User: The target is the ribonuclease P protein component from Tibeticola.

Target sequence: MHGPTRSASVGRLKTRAQFQQVLAAGVWVRSAHFALHRLDAAQGHALGAVVPKRWARRAVTRNAIRRQMLELGERALPLAPAGAYVLRLCAPFDPKVFESATSEPLRRAVRSELEALLRLALHRAAAAGGQPS

Starting minibinder sequence: MTLAARIVKRVFKEEGIKYDEEFFTLATIIANKFLFEGMSFKESVEDVEDLTGFSFKKEKKELKKIKKGLKKAKKELEKQQ

Modelled complex:
């Protein structure tokens, strides 16, 4: 069915201080609406999601985006360098294009952009620190 | 240490800001947004308050010093482009 340790591969950030430290490490990879922060560690992976009210006024919207960040990040980040990571919403989705807070077009746009962001992050990590195998 | 953190460390020294670990970290987050994410200083501070829940009401003097130092740093970075 699934690997026995899949859920144990990426931990969650828990405390205000943990989030602040990763945010302070700066943006590693950026897209139109999202930023990925990375704070290197000796081993392990941890992930947090930040969806500010400024960029997504409705709680249902914020929760949907946060869920996708965590789902997609947990799948991709075991392949990234060991560290603590934060995915952050940093721009609003255009309400003229996305009229419903939980519309299927919005959900697909969020997923597509996050997948591309995470793929770019993995590609960048392979080029910068590791050798292609 | 990131470039933003190095700049904030210099600003603390130059402006005589007493070191405090949490304030230094928050100032570094502000610096990332102001110097590298295209936000105004006011927007950067507001965004950090929203992201972290921290209120800068009791740190207004220190925040003015951070603003002064970061504006100088922004001009220096722009000249290097």
């Amino acid at each position: 069915m699934h690997g026995p340790t899949r859920s144990a591969s990426v931990g969650r950030l828990k405390t205000r201080a943990q989030f602040q430290q990763v945010l302070a490490a700066g943006v590693w990879v950026r897209s139109a609406h999202f930023a990925l922060h990375r704070l290197d560690a000796a081993q392990g992976h941890a992930l947090g999601a930040v969806v500010p009210k400024r960029w997504a006024r409705r709680a249902v919207t914020r929760n949907a985006i946060r869920r996708q960040m965590l789902e997609l990040g947990e799948r991709a980040l075991p392949l990234a360098p060991a560290g603590a990571y934060v995915l952050r919403l940093c721009a609003p989705f255009d309400p003229k294009v996305f009229e419903s807070a939980t519309s299927e077009p919005l959900r697909r746009a969020v997923r597509s952009e996050l997948e591309a962001l995470l793929r770019l992050a993995l590609h960048r990590a392979a080029a910068a620190g590791g050798q292609p195998s | 240490m990131t470039l933003a953190a190095r700049i904030v460390k210099r600003v603390f020294k130059e402006e005589g800001i007493k070191y405090d670990e949490e304030f230094f970290t928050l100032a570094t987050i502000i610096a990332n947004k102001f110097l590298f994410e295209g936000m105004s200083f006011k927007e950067s501070v507001e965004d950090v308050e929203d992201l972290t829940g921290f209120s800068f009401k009791k740190e207004k003097k220190e925040l003015k010093k951070i603003k002064k130092g970061l504006k100088k740093a922004k001009k220096e970075l722009e000249k290097q482009q």

Advisor: All the structures and effects discussed here are computed predictions, and none is a measurement.

User: Is E37Q predicted to hurt binding?

Advisor: Yes, badly. The binder's E37 sits in a loop, just grazing the target's V27, R30 and R88, and with glutamine there the complex has no reliable predicted arrangement. Glutamine keeps the size but drops the negative charge, so attraction to the two arginines may matter more than the light contact suggests. The starting design remains the running best.

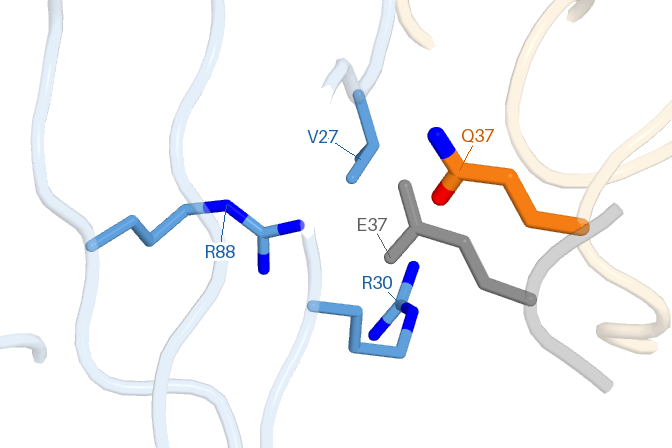
E37Q near the target's V27, R30 and R88, with the old side chain in gray, the new one in orange and target residues in blue. Throughout, dashed lines are the polar contacts of just the one model drawn; the description keeps to bonds found in a majority of the models.

User: Is the L26Q variant predicted to bind the target more strongly?

Advisor: No, it appears to bind more weakly. L26, on the binder's second helix, rests against the target's Q20, and the variant cannot be placed with confidence. A polar amide may be a poor substitute for leucine's nonpolar surface here, so leucine stays.

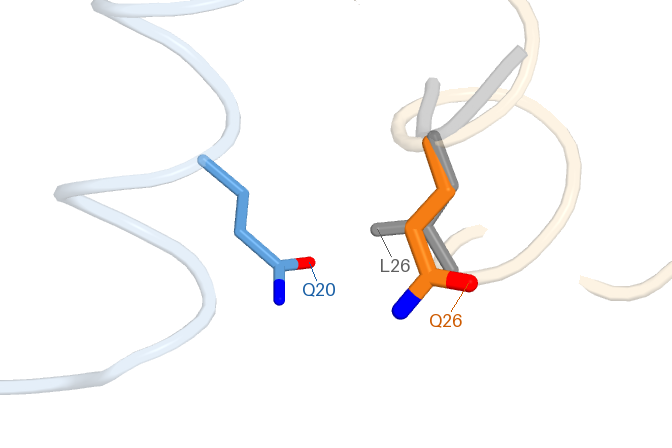
L26Q beside the target's Q20.

User: Does E43L+D50S improve predicted binding?

Advisor: No, it makes binding much worse. Both positions are on the binder's third helix, where E43 has no consistent target contact and D50 hydrogen-bonds to the backbone of the target's R54. The variant finds no convincing placement and is dropped. Removing two negative charges near a basic stretch of the target is a plausible cause, though this design cannot divide the blame.

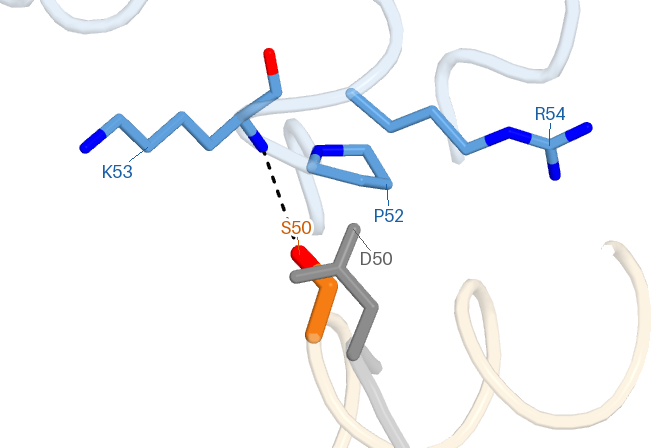
D50S with the target's P52, K53 and R54.

User: Is predicted binding gained or reduced with T2S?

Advisor: Neither; it's about unchanged. In the loop at the binder's N-terminus, threonine and serine both just brush the target's A24 and A25. Threonine's extra methyl group seems to add little, and the running best keeps T2.

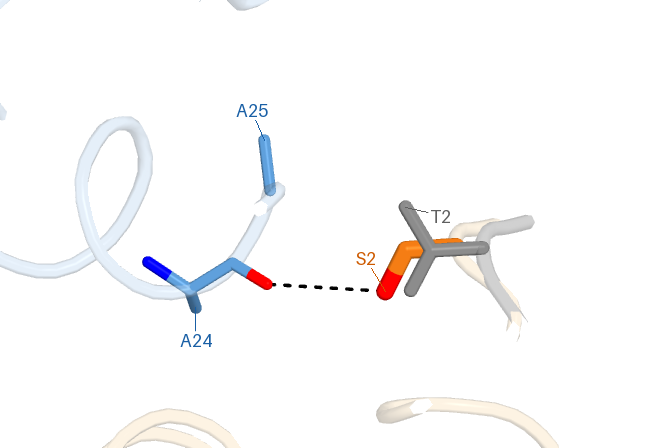
T2S next to the target's A24 and A25.

User: Is E21D expected to hurt binding?

Advisor: No, binding is essentially unchanged. E21, on the binder's second helix, only skims the target's Q21, and the shorter aspartate makes no lasting contact. The charge is preserved and the lost touch appears unimportant. The mutation is not carried forward.

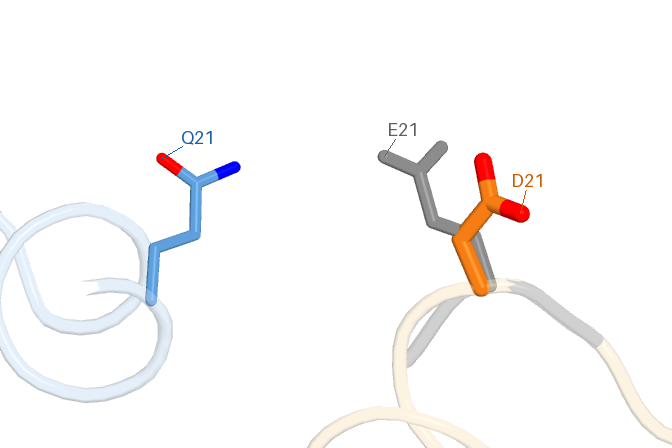
E21D near the target's Q21.

User: Is the E22Q variant predicted to bind more strongly?

Advisor: No, it appears comparable. E22, on the binder's second helix, forms a salt bridge with the target's R16, whereas glutamine only lightly meets the target's Q20. That bridge therefore looks dispensable, perhaps because water competes well for exposed charges. The running best is unchanged.

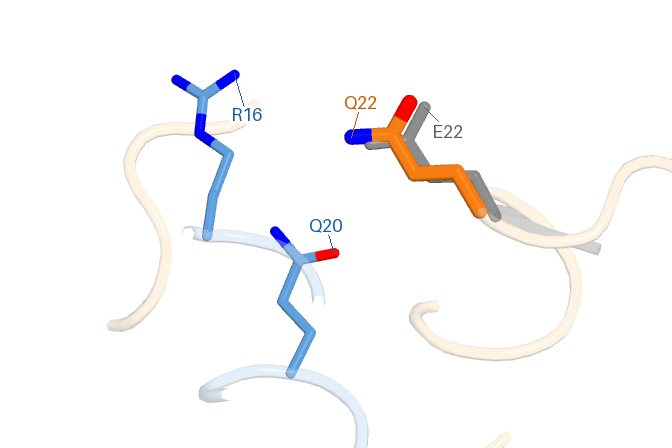
E22Q with the target's R16 and Q20.

User: Does T25I improve binding in the predictions?

Advisor: No, it makes binding worse. T25, on the binder's second helix, lies against the target's Q20 and Q21 and hydrogen-bonds to the latter. With isoleucine, the binder's position becomes uncertain. Isoleucine is bulkier and lacks a hydroxyl, which suggests that a small polar residue suits these glutamines better. T25 is retained.

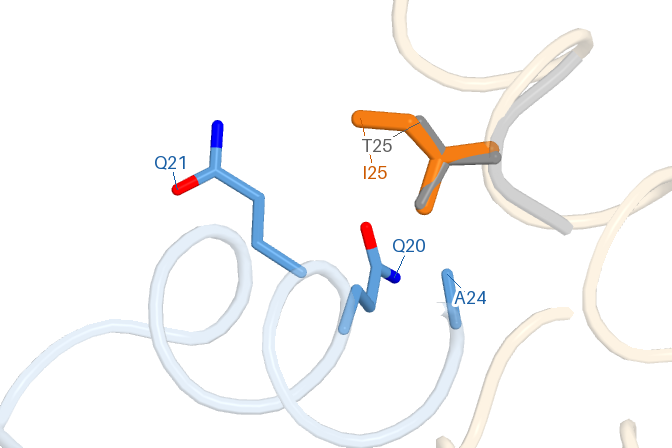
T25I among the target's Q20, Q21 and A24.

User: Is modelled binding gained or reduced with E21R+L26M?

Advisor: Reduced. The binder's E21 grazes the target's Q21 and its L26 leans on the target's Q20, but the double mutant has no dependable binding geometry. Arginine brings positive charge toward an already basic protein, while methionine is more flexible than leucine. Either could be responsible, and neither is kept.

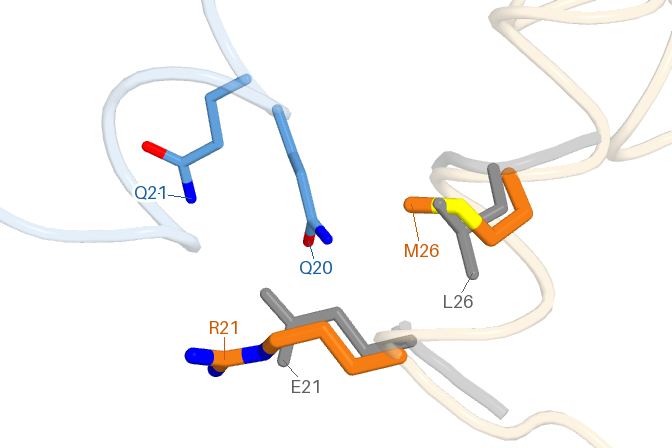
L26M and E21R with the target's Q20 and Q21.

User: Does D50N hurt predicted binding?

Advisor: Yes, severely. The binder's D50 hydrogen-bonds to the backbone of the target's R54, and asparagine leaves the complex without a trustworthy structure. The two side chains are nearly the same shape, so this lone mutation points to the carboxylate itself, a strong hydrogen-bond acceptor whose charge suits the target's K53 and R54. Aspartate stays.

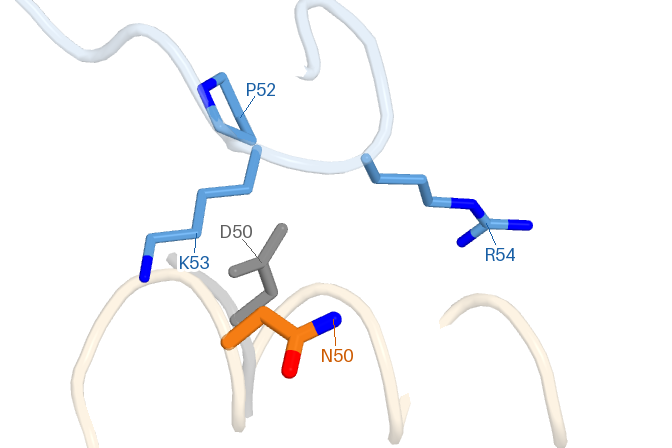
D50N laid onto the earlier design's pose, with the target's P52, K53 and R54.

User: Is the I29R variant predicted to bind the target more strongly?

Advisor: No, it appears to bind far more weakly. I29, on the binder's second helix, nestles against the target's Q20, L23 and A24, and the arginine variant cannot be positioned reliably. A long, charged side chain is probably hard to accommodate on this largely nonpolar patch, so it is discarded.

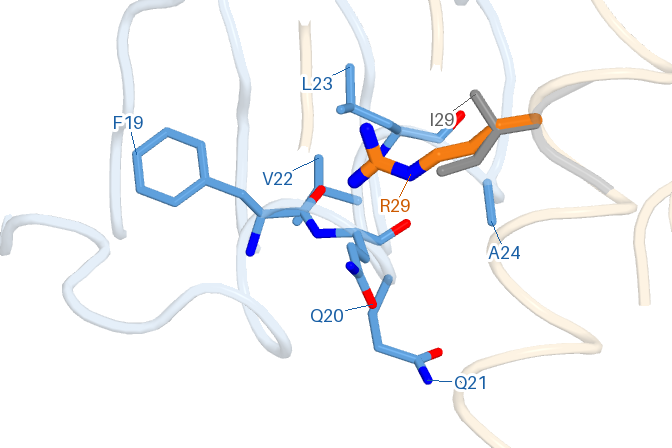
I29R laid onto the earlier design's pose, with target residues including Q20, L23 and A24.

User: Does E22I improve predicted binding?

Advisor: No, it makes binding much worse, and no clear bound arrangement replaces the one in which the binder's E22 pairs with the target's R16. Losing that salt bridge is unlikely to be the whole reason, since glutamine loses it harmlessly. More likely, a branched, nonpolar side chain is ill suited to these polar surroundings. It is not adopted.

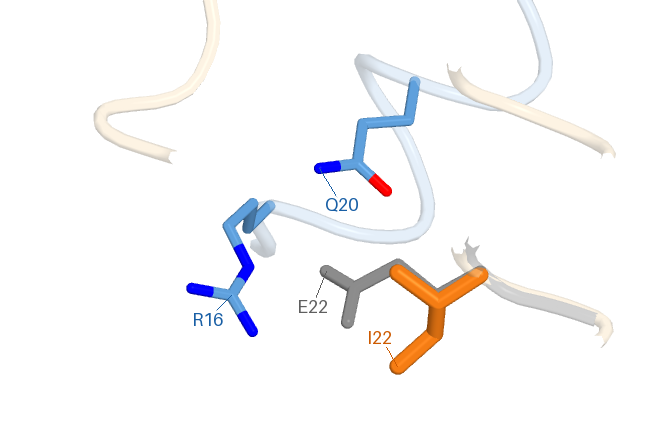
E22I laid onto the earlier design's pose, with the target's R16 and Q20.

User: Is computed binding gained or reduced with N32Q+L51F?

Advisor: Greatly reduced. N32, on the binder's second helix, hydrogen-bonds to the backbone of the target's A24, while L51, on the third, fits against the target's V50 and R88. The variant has no credible placement. Both replacements are larger, so glutamine could overshoot the hydrogen bond or phenylalanine could crowd its neighbors. The starting design is still the running best.

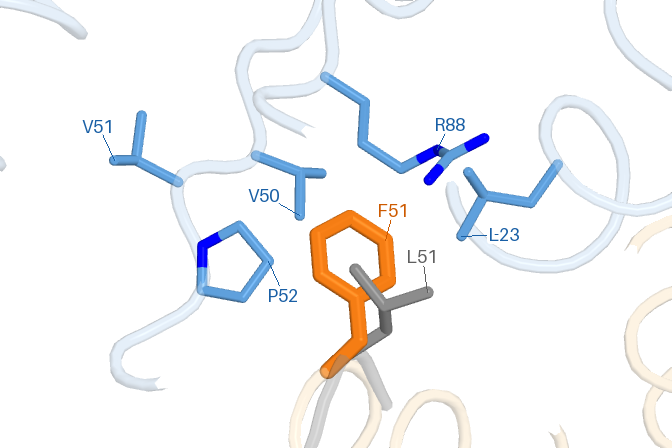
L51F laid onto the earlier design's pose, with target residues including L23, V50, P52 and R88.

User: Is E22H+K33L predicted to hurt binding?

Advisor: No, it helps a great deal. At binder position 22, the salt bridge to the target's R16 gives way to a histidine hydrogen bond with the target's Q20. K33, also on the binder's second helix, holds a positive charge close to the target's R88, and leucine removes that charge while hardly touching the arginine. Elsewhere, the binder's D50 gains a hydrogen bond to the target's K53 backbone, and its T52 settles against the target's Q20.

Relieved repulsion and the new hydrogen bonds could all contribute, but neither mutation is tested alone. This design becomes the running best.

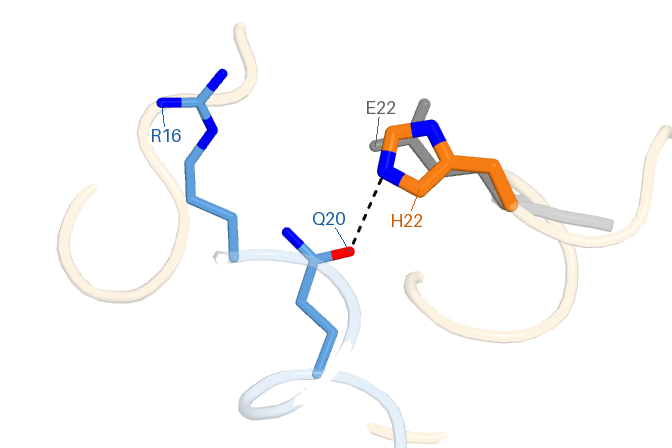
E22H with the target's R16 and Q20.

User: Is the E43D variant predicted to bind more strongly than that?

Advisor: Yes, it appears to bind more strongly. In the running best, the binder's E43 now lies against the target's R54 and forms a salt bridge with it. Aspartate does the same, so the contacts don't explain the gain, although a shorter side chain may give up less freedom on binding. E43D joins E22H+K33L in the running best.

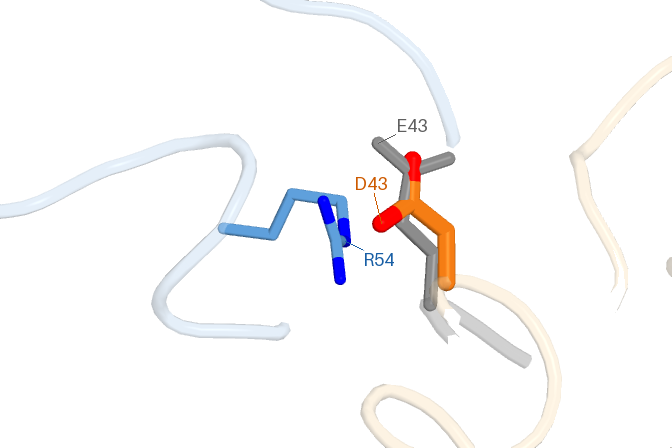
E43D beside the target's R54.

User: Does F36Y+D50A improve modelled binding?

Advisor: No, it makes binding far worse. F36, on the binder's second helix, has no regular target contact, and tyrosine only brushes the target's R30. Alanine at binder position 50 loses the hydrogen bond to the target's K53 backbone and makes no stable contact instead. Given D50N, the missing carboxylate is the likelier cause, though tyrosine is not cleared. Both mutations are left behind.

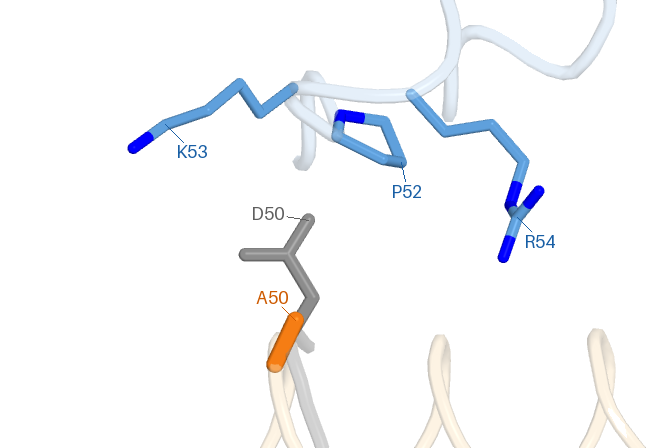
D50A with the target's P52, K53 and R54.

User: Is predicted binding gained or reduced with D47E?

Advisor: Gained. D47, on the binder's third helix, rests on the target's R54 and forms a salt bridge with it. Glutamate keeps the bridge, packs against the target's P52 instead, and adds a hydrogen bond to the target's W55. The extra methylene seems to let one carboxylate reach two partners. D47E is added to the running best.

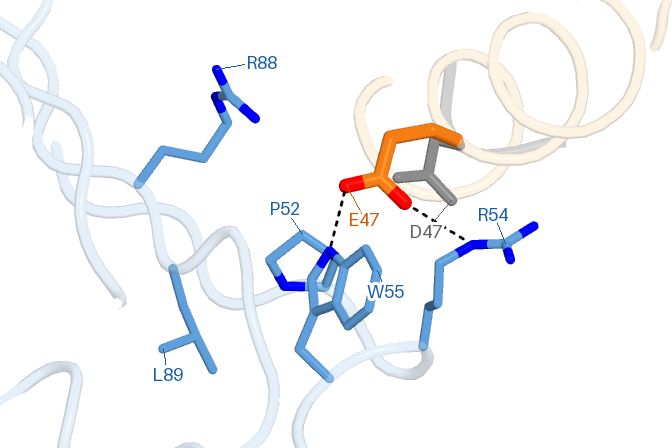
D47E with target residues including P52, R54 and W55.

User: Is I29L+D50E expected to hurt binding?

Advisor: Yes, considerably. Locally, little changes: the binder's L29 meets the target's Q20, L23 and A24 just as isoleucine does, and its E50 keeps aspartate's contact with the target's P52 and hydrogen bond to the K53 backbone, adding some packing on K53. However, the binder's E47 loses its bond to the target's W55, and its L51 comes away from the target's L23 and V50. One or both mutations may nudge the third helix out of place, and the pair is rejected.

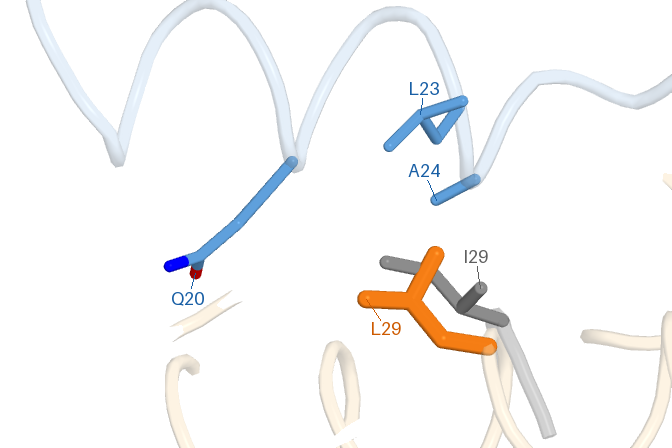
I29L against the target's Q20, L23 and A24.

User: Is the T52Y variant predicted to bind the target more strongly?

Advisor: No, it appears to bind much more weakly. T52, on the binder's third helix, sits against the target's Q20. Tyrosine keeps that contact and adds packing and a backbone hydrogen bond with the target's R16, while the binder's L26 also meets Q20. But the binder's E47 loses its bond to the target's W55, and its D50 loses both the target's P52 and the K53 backbone. The large ring seems to win local contacts by displacing more valuable ones, so threonine stays.

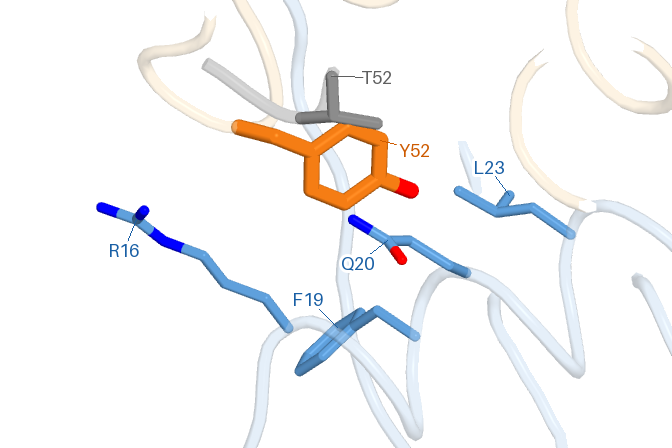
T52Y with the target's R16, F19, Q20 and L23.

User: Which design is best overall?

Advisor: The one carrying E22H+K33L+E43D+D47E. It is predicted to bind far better than the starting design, and its interface is modelled with confidence.

Final sequence: MTLAARIVKRVFKEEGIKYDEHFFTLATIIANLFLFEGMSFKDSVEEVEDLTGFSFKKEKKELKKIKKGLKKAKKELEKQQ

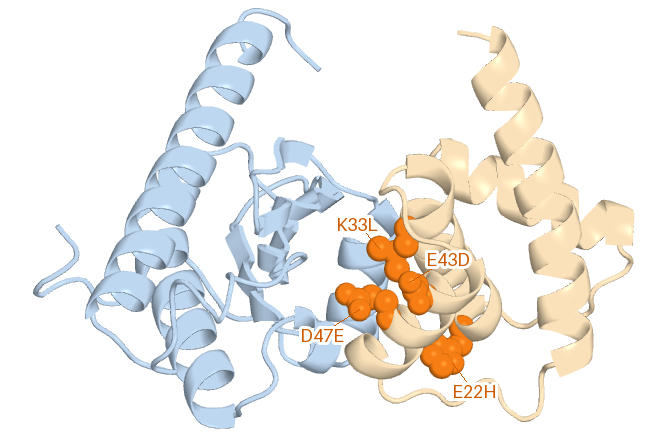
The whole final complex, with the target in pale blue, the binder in pale orange and side chains that differ from the start as orange spheres.

User: What does this target want from a binder?

Advisor: The predictions favor a close fit to two regions. Along the target's helix from Q20 to A24, they favor a nonpolar I29 covering L23 and A24, with T28 alongside, and polar side chains around it: the binder's H22, T25 and N32 hydrogen-bond to the target's Q20, Q21 and A24 backbone, respectively. The binder's L51 lies against the target's L23, V50, P52 and R88, and its small T52 against Q20.

On the target's basic surface, they favor acids of particular lengths. The binder's D43, E46 and E47 pair with the target's R54, with E47 also reaching W55. The binder's D50 holds the target's K53 backbone, and its E37 pairs with the target's R30 and R88. Aspartate does better at binder position 43 and glutamate at 47, and every design that replaces D50 fares much worse.

The predictions argue against neutralizing the binder's E37 or D50, putting arginine at 29, isoleucine at 22 or 25, glutamine at 26, or tyrosine at 52. Positive charge near the target's R88 also looks worth avoiding, though K33L is only seen together with E22H. Binder positions 2 and 21 tolerate conservative changes, and an added contact is no predicted gain if it costs the hydrogen bonds to the target's K53 and W55.